The binder covers a mostly helical surface of a bacterial phage tail protein, where exposed hydrophobic side chains lie beside a run of acidic residues.

Target sequence: MSVINRATAHYAAQERLIISVPEWGDESGPLMVHVFPMTMAEVNLMQKIASKKASNIEQAANIIVVKAKDESGKRIFSINDRDKLMQEADYRVVSRIAEKIEEHFFGDLDTHKGNSDATPSDATS

Starting design, an 85-residue minibinder: SAEDQARARRLLRRIERVIERLEELIREAEEEEGDEEAARALRNLKKFVLEYADNLFKRLYASGKMSPQTMARAESLIADARARL

Co-folded model of the target and the binder:
């Protein structure tokens, strides 16, 4: 197995975040948003779509259109959907989803939880 | 709420550690491996993280999810890290 196949297998095996979005669901149930670890291509895309005067709300829409994936790992939204999310979607739902993605993103980059170096979590008391 | 403010404080500490880890990886790429392309990619990631975190903290503060004390710490963290870029 080539090194690149081992790298992509490692990426695919990492725990994904799953967000249930009932507000955007259909007859079969809530929309299920899958979030994978950030790739450098996604970082570049985020930087490319950022406006010069990006608002805090625009940033929330940007991370959703880049990071919200279906179960197969394909983006749920196109980049063109960003303006509709900003203008035509409930800001409370958009903000909720963005905050969960943001917490996941920074959690993935962090090598420690809290200030503990303990191997098992202290919550197992 | 108090729960929101505690979550924001945890997020601030997490972002601080992320920045420290990125700075370590940048030094490693430049000094130990001499991999200029990797170092450049890592510096770009650090820049992205700082810009993102700055806007995220402003959003959380404006929505009442961060105390003024936590926001001041967040502002200092970001300013100091930008100065080291």
């Amino acid at each position: 197995m080539s090194v690149i196949n081992r790298a992509t297998a490692h990426y695919a095996a990492q725990e994904r975040l799953i967000i249930s979005v009932p507000e955007w669901g259909d007859e079969s149930g809530p929309l299920m948003v899958h979030v994978f670890p950030m790739t450098m291509a996604e970082v570049n895309l985020m930087q490319k779509i950022a406006s010069k005067k990006a608002s805090n709300i625009e940033q929330a829409a940007n991370i959703i259109v880049v990071k919200a994936k279906d179960e197969s790992g394909k983006r749920i939204f196109s980049i063109n959907d960003r303006d509709k999310l900003m203008q035509e979607a409930d800001y409370r739902v958009v903000s909720r989803i963005a905050e969960k993605i943001e917490e996941h993103f920074f959690g993935d980059l962090d090598t420690h939880k809290g200030n503990s170096d303990a191997t098992p979590s202290d919550a197992t008391s | 709420s108090a729960e929101d403010q505690a979550r924001a404080r945890r997020l601030l500490r997490r972002i601080e550690r992320v920045i420290e880890r990125l700075e370590e990886l940048i030094r490693e790429a430049e000094e130990e491996e001499g991999d200029e392309e990797a170092a450049r990619a890592l510096r770009n990631l650090k820049k992205f993280v700082l810009e993102y975190a700055d806007n995220l903290f402003k959003r959380l503060y404006a929505s009442g999810k961060m105390s003024p004390q936590t926001m001041a710490r967040a502002e200092s963290l970001i300013a100091d890290a930008r100065a080291r870029l």

The binder's first helix lies along target Glu103, Phe106 and Asp110, while its second crosses Met46, Asn56, Glu102 and Phe105. All structures and binding outcomes here are computed, not measured. Each variant alters the working design, the best so far, and is compared with it.

## Variant 1: Arg17His

The predicted effect of Arg17His on binding is neutral. In the first helix, arginine forms a salt bridge with target Asp110 and touches His112. Histidine loses both but hydrogen-bonds to Asp110, which may compensate. The working design keeps Arg17.

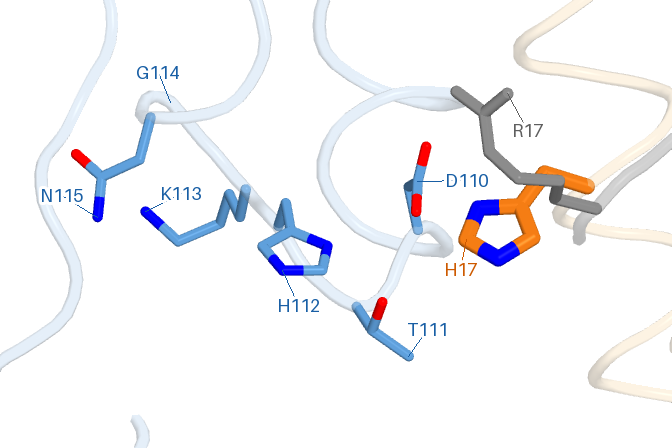
Arg17His near target Asp110 and His112, with the old side chain gray, the new one orange and target residues blue. Here and below, any dashes link polar atoms that lie close in one sampled model; the text goes by what most predictions agree on, which may be fewer bonds.

## Variant 2: Arg14Met + Ala62Gly

With Arg14Met + Ala62Gly, predicted affinity increases. Met14 gives up arginine's salt bridge to target Asp110 but still rests against Phe106, Gly107 and Asp110, a partly nonpolar patch that may suit methionine. Binder position 62, in the second helix, makes no lasting contact either way. Neither mutation can be credited alone, and both enter the working design.

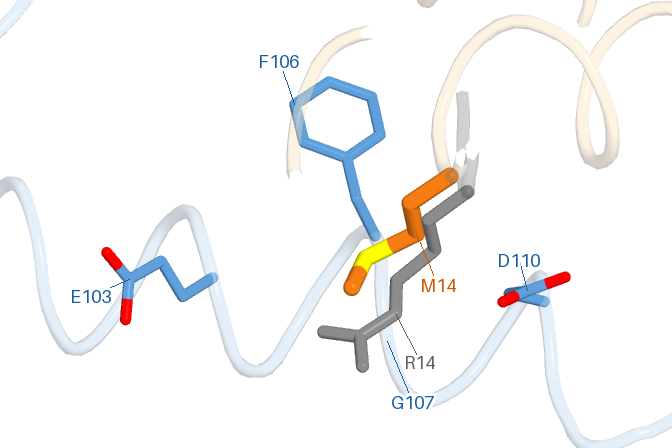
Arg14Met beside target Phe106, Gly107 and Asp110.

## Variant 3: Phe48Val + Tyr52Phe

Phe48Val + Tyr52Phe is computed to destabilize binding. In the second helix, the smaller Val48 retains target Val43 and Gln47 but no longer reaches Met46 or Phe105. Phe52 picks up target Met38 and Phe105 but loses tyrosine's hydrogen bonds to Gln59 and Glu102. Reduced hydrophobic coverage at 48 is a plausible cause, though not isolated. Both mutations are dropped.

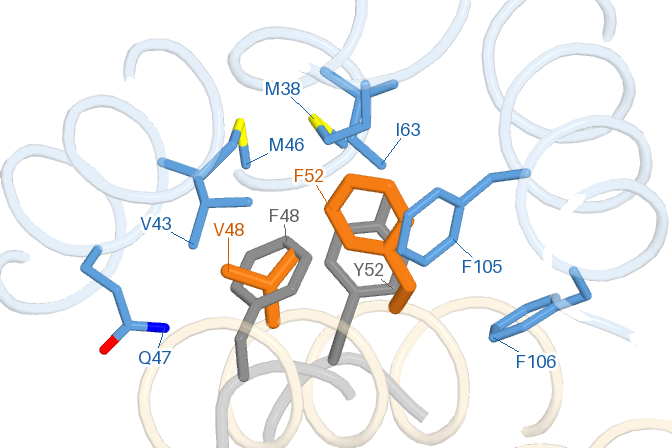
Phe48Val + Tyr52Phe among target Val43, Met46, Phe105 and Phe106.

## Variant 4: Tyr52Leu

The prediction classes Tyr52Leu as affinity-enhancing. Leucine gives up tyrosine's hydrogen bonds and its contact with target Met46, keeps Ile63, Glu102 and Phe106, and adds Phe105. Binder Arg21 and Lys58 also reach target Thr111 and Asn56, respectively. A compact hydrophobic side chain apparently fits this site well enough to outweigh the lost bonds. Leu52 joins the working design.

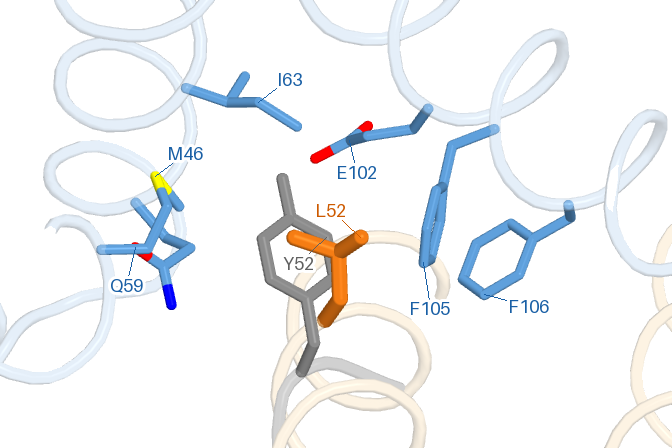
Tyr52Leu near target Ile63, Glu102, Phe105 and Phe106.

## Variant 5: Val49Phe

Modelled binding after Val49Phe is greatly reduced. Valine sits against target Phe105, whereas phenylalanine finds no stable partner. The binder shifts, and its Leu11, Met14 and Arg21 each lose a contact, suggesting that the ring is too bulky for the original arrangement. Val49 stays.

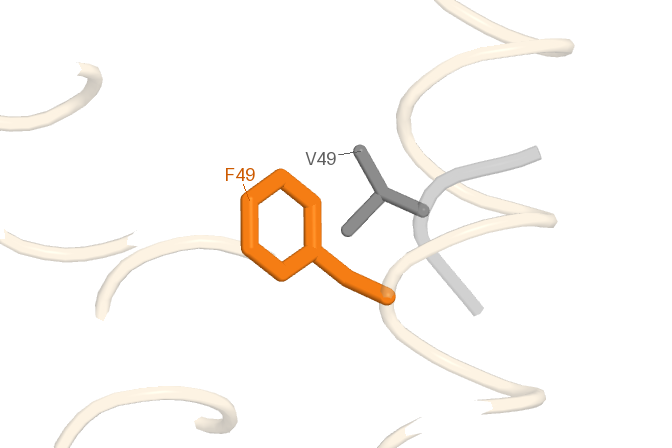
Val49Phe, with the old binder laid onto the new pose and no target residue close enough to draw.

## Variant 6: Leu52Pro + Leu56Phe

The predicted effect of Leu52Pro + Leu56Phe is severely detrimental. Both leucines lie against target Glu102 and Phe106, but the variant cannot be placed reliably, so its contacts are unknown. Proline may disrupt the second helix, and phenylalanine may crowd the interface. Both leucines remain.

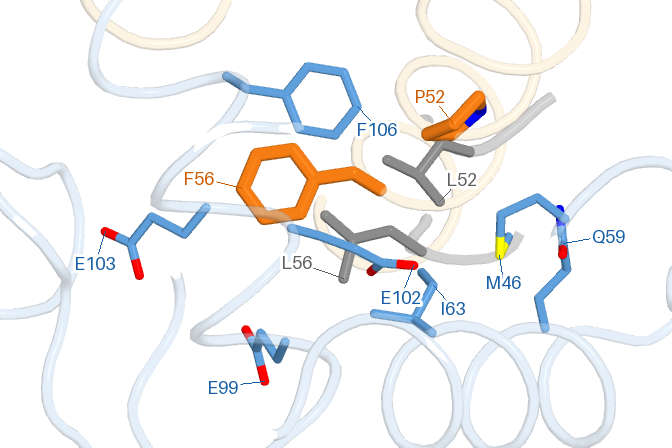
Leu52Pro + Leu56Phe near target Ile63, Glu102 and Phe106.

## Variant 7: Arg7Glu + Arg59Asn

With Arg7Glu + Arg59Asn, affinity is expected to fall sharply. In the first helix, Glu7 turns a salt bridge with target Glu103 into a like-charge encounter. In the second, Arg59 pairs with target Glu102, hydrogen-bonds to the Asn56 backbone and contacts Ile57 and Ala60; asparagine only grazes Asn56 and Glu99. Either change could be costly, and neither is kept.

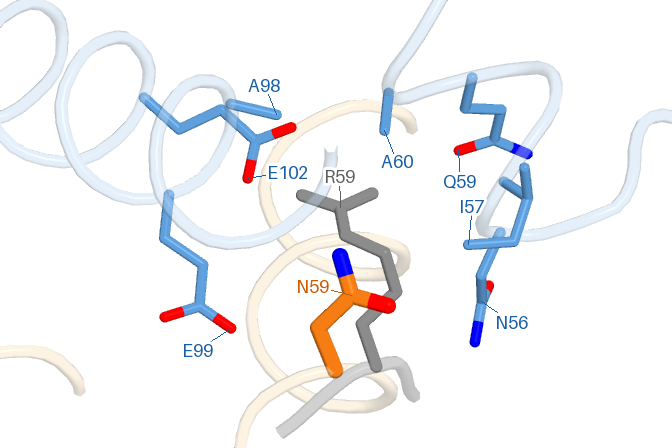
Arg59Asn near target Asn56, Glu99 and Glu102.

## Variant 8: Ile15Tyr + Leu52Asn

Ile15Tyr + Leu52Asn is computed to be strongly destabilizing for binding. Binder Ile15 and Leu52 both touch target Phe106, and no dependable complex emerges once they are replaced. Tyrosine may be too large, or asparagine too polar for its hydrophobic surroundings. The working design is unchanged.

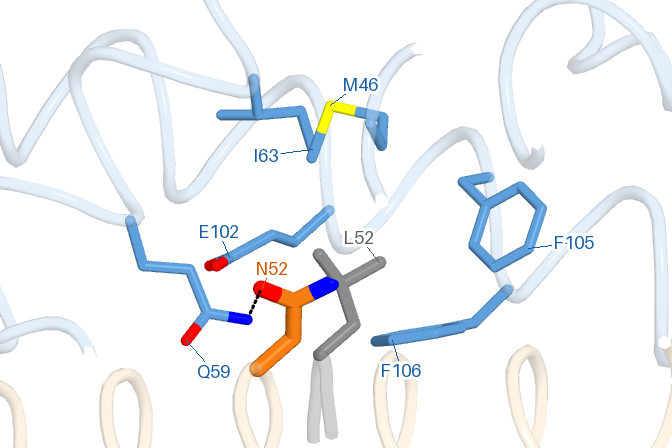
Leu52Asn near target Ile63, Phe105 and Phe106.

## Variant 9: Arg59Glu

The prediction classes Arg59Glu as strongly affinity-reducing. The model finds no convincing bound arrangement. Glutamate replaces the positive partner of target Glu102 with a negative charge, so repulsion probably compounds the loss of arginine's contacts. Arg59 stays.

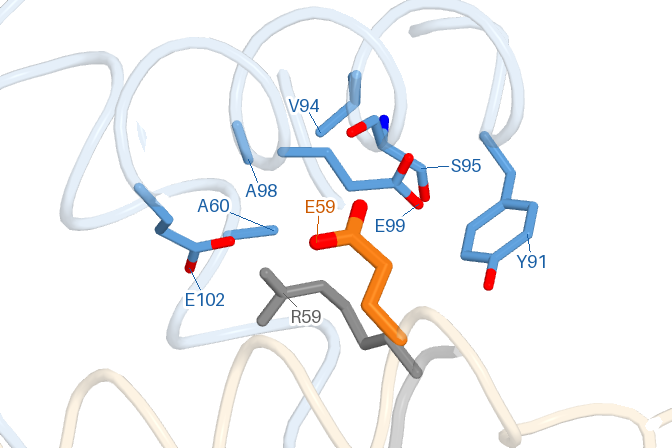
Arg59Glu, laid onto the earlier design's pose, near target Ala98, Glu99 and Glu102.

## Variant 10: Leu56Glu

Modelled binding after Leu56Glu is reduced. Leucine lies against target Glu99, Glu102 and Phe106. Glutamate loses the aromatic contact and brings its charge close to Glu99, Glu102 and Glu103, while binder Lys65 loses its salt bridge to Glu99. Repulsion and poorer packing probably both contribute. Leu56 is retained.

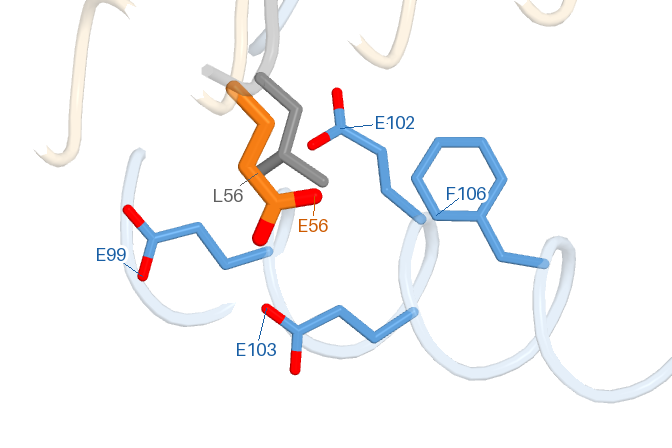
Leu56Glu beside target Glu99, Glu102, Glu103 and Phe106.

## Variant 11: Arg59Lys

The predicted effect of Arg59Lys is highly detrimental. Lysine preserves the salt bridge to target Glu102 but loses the backbone hydrogen bond to Asn56 and the packing against Asn56, Ile57 and Ala60. Charge alone seems insufficient: arginine's longer reach and broad guanidinium group probably let it engage both sites. Lysine is not adopted.

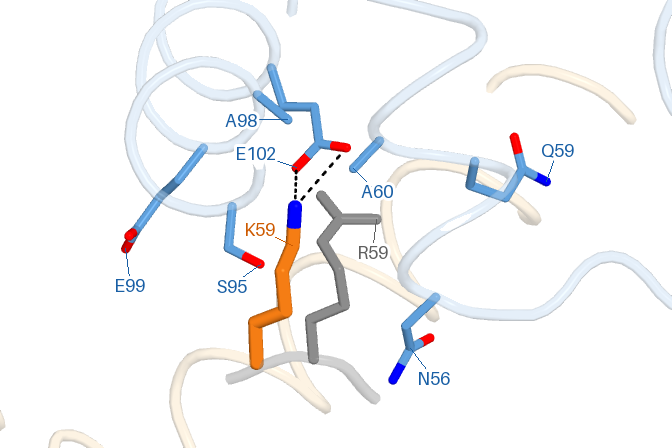
Arg59Lys near target Asn56, Ala60 and Glu102.

## Variant 12: Arg59Ala

With Arg59Ala, computed affinity drops steeply. Alanine merely brushes target Asn56 and Glu99, without the salt bridge or hydrogen bond. Since it introduces neither bulk nor repulsion, the loss likely reflects arginine's own contribution. The working design keeps Arg59.

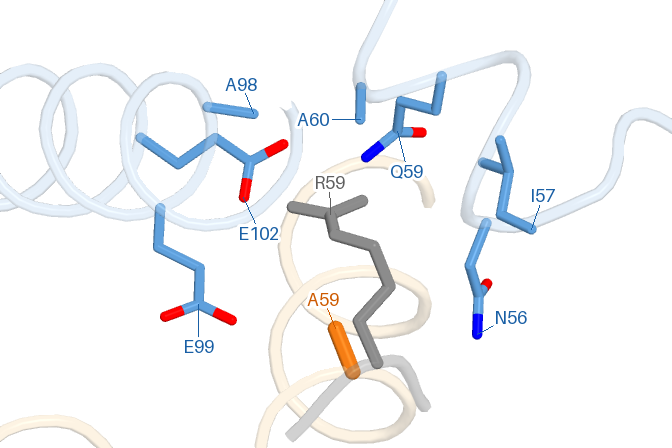
Arg59Ala near target Asn56, Glu99 and Glu102.

## Variant 13: Ile15Leu + Met66Val

Ile15Leu + Met66Val is computed to be neutral for binding. Leu15 loses isoleucine's contact with target Phe106, and binder loop position 66 has no regular partner before or after. New contacts from binder Val49 to target Phe106 and binder Arg7 to target Glu99 may offset the loss. Neither mutation is carried forward.

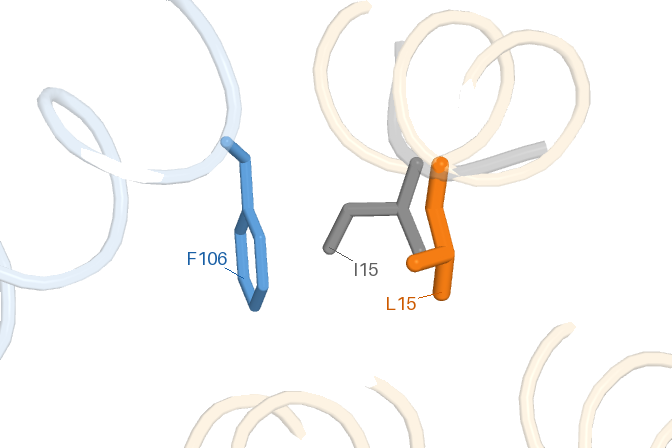
Ile15Leu beside target Phe106.

## Variant 14: Leu60Phe

The prediction classes Leu60Phe as affinity-neutral. Both side chains lean on target Glu99 from the second helix. Binder Ala53 gains target Phe106 while binder Leu11 loses target Glu103, so the extra bulk seems to be accommodated without net benefit. Leu60 stays.

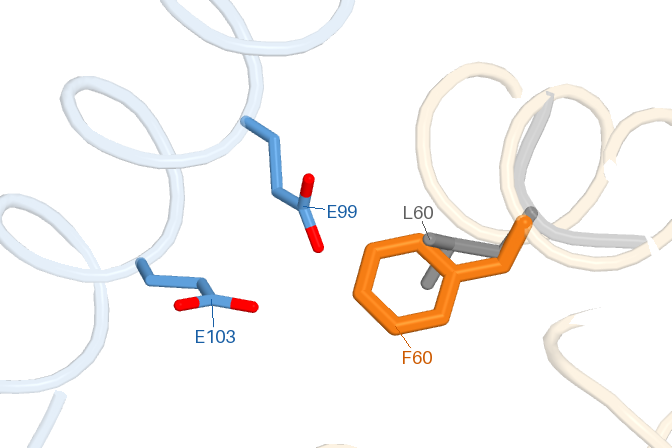
Leu60Phe near target Glu99 and Glu103.

## Variant 15: Ala39Arg

Modelled binding after Ala39Arg is essentially unchanged. Neither side chain at this second-helix position makes sustained contact with the target, so the added charge presumably has no partner. Ala39 is retained.

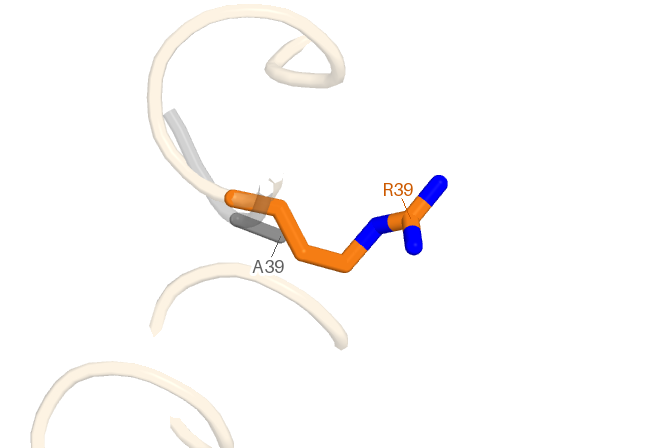
Ala39Arg, with no target residue close enough to draw.

## Variant 16: Asn55Tyr

The predicted effect of Asn55Tyr is severely detrimental. In the second helix, asparagine fits against target Asn56 and Gln59. With tyrosine, the binder's placement becomes uncertain, possibly because the ring cannot fit against these residues. The mutation is discarded.

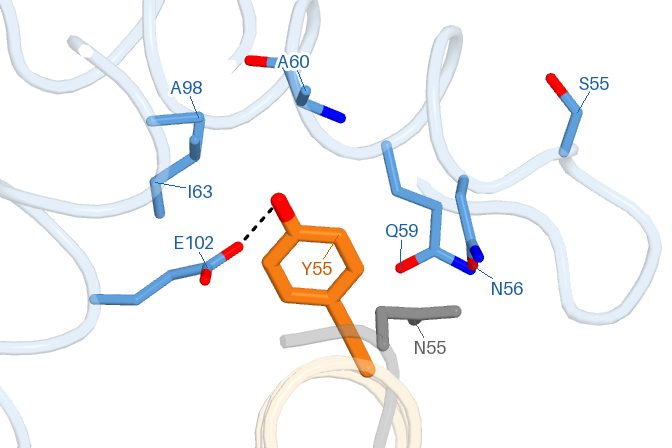
Asn55Tyr near target Asn56, Gln59 and Ala60.

## Variant 17: Asn55Ser

With Asn55Ser, predicted affinity stays about level. Serine keeps the contact with target Gln59 and hydrogen-bonds to the backbone of target Asn56. Together with the tyrosine result, this suggests that the site accepts small polar side chains. The working design keeps Asn55.

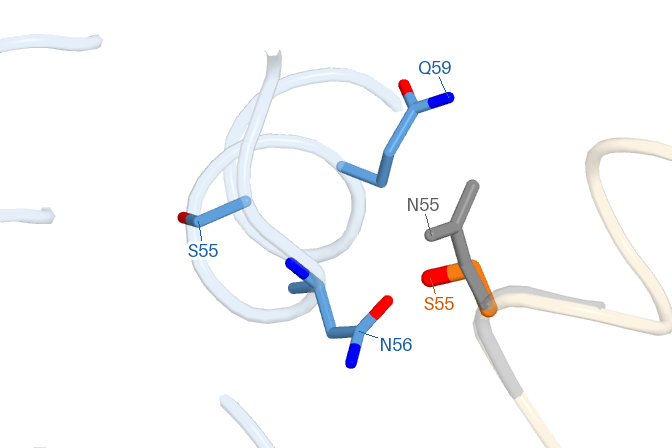
Asn55Ser beside target Ser55, Asn56 and Gln59.

## The resulting design

The best design overall is variant 4, carrying Arg14Met + Tyr52Leu + Ala62Gly. It is predicted to bind far better than the starting design, with a confidently modelled interface.

Final sequence: SAEDQARARRLLRMIERVIERLEELIREAEEEEGDEEAARALRNLKKFVLELADNLFKRLYGSGKMSPQTMARAESLIADARARL

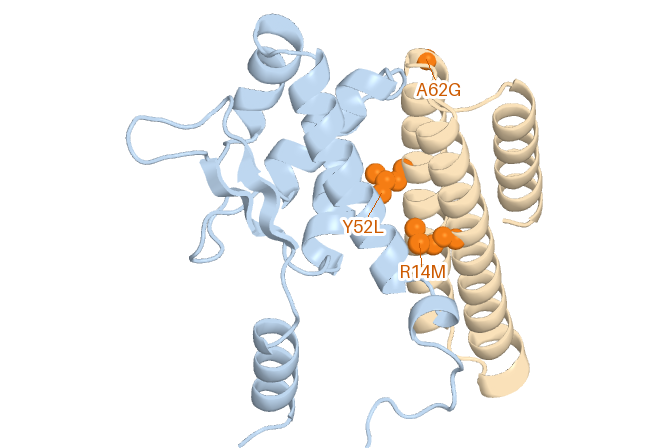
The final complex, with the target pale blue, the binder pale orange and side chains that differ from the start as orange spheres.

## What the target favors

The predictions favor hydrophobic coverage of target Phe105 and Phe106 with carefully sized side chains. On the binder's second helix, that means leucine at 52 and 56, a small residue such as valine at 49, and probably a large ring at 48, reaching toward target Val43 and Met46. Met14 and Ile15 cover Phe106 from the first helix, although methionine's benefit is inseparable from Ala62Gly and the Ile15 contact appears replaceable.

The clearest polar preference is arginine at binder position 59, linking target Glu102 to the Asn56 backbone; even lysine is a poor substitute in the models. Binder Arg7, Arg17 and Lys65 pair with target Glu103, Asp110 and Glu99, respectively, though histidine is tolerated at 17. Binder position 55 suits a small polar residue, while 39 and 60 accept the larger side chains tried without gain.

The predictions disfavor acidic binder residues facing target Glu99, Glu102 and Glu103, and aromatic bulk at binder positions 49 and 55. Proline or asparagine at 52 also looks risky, although each appears only alongside another mutation.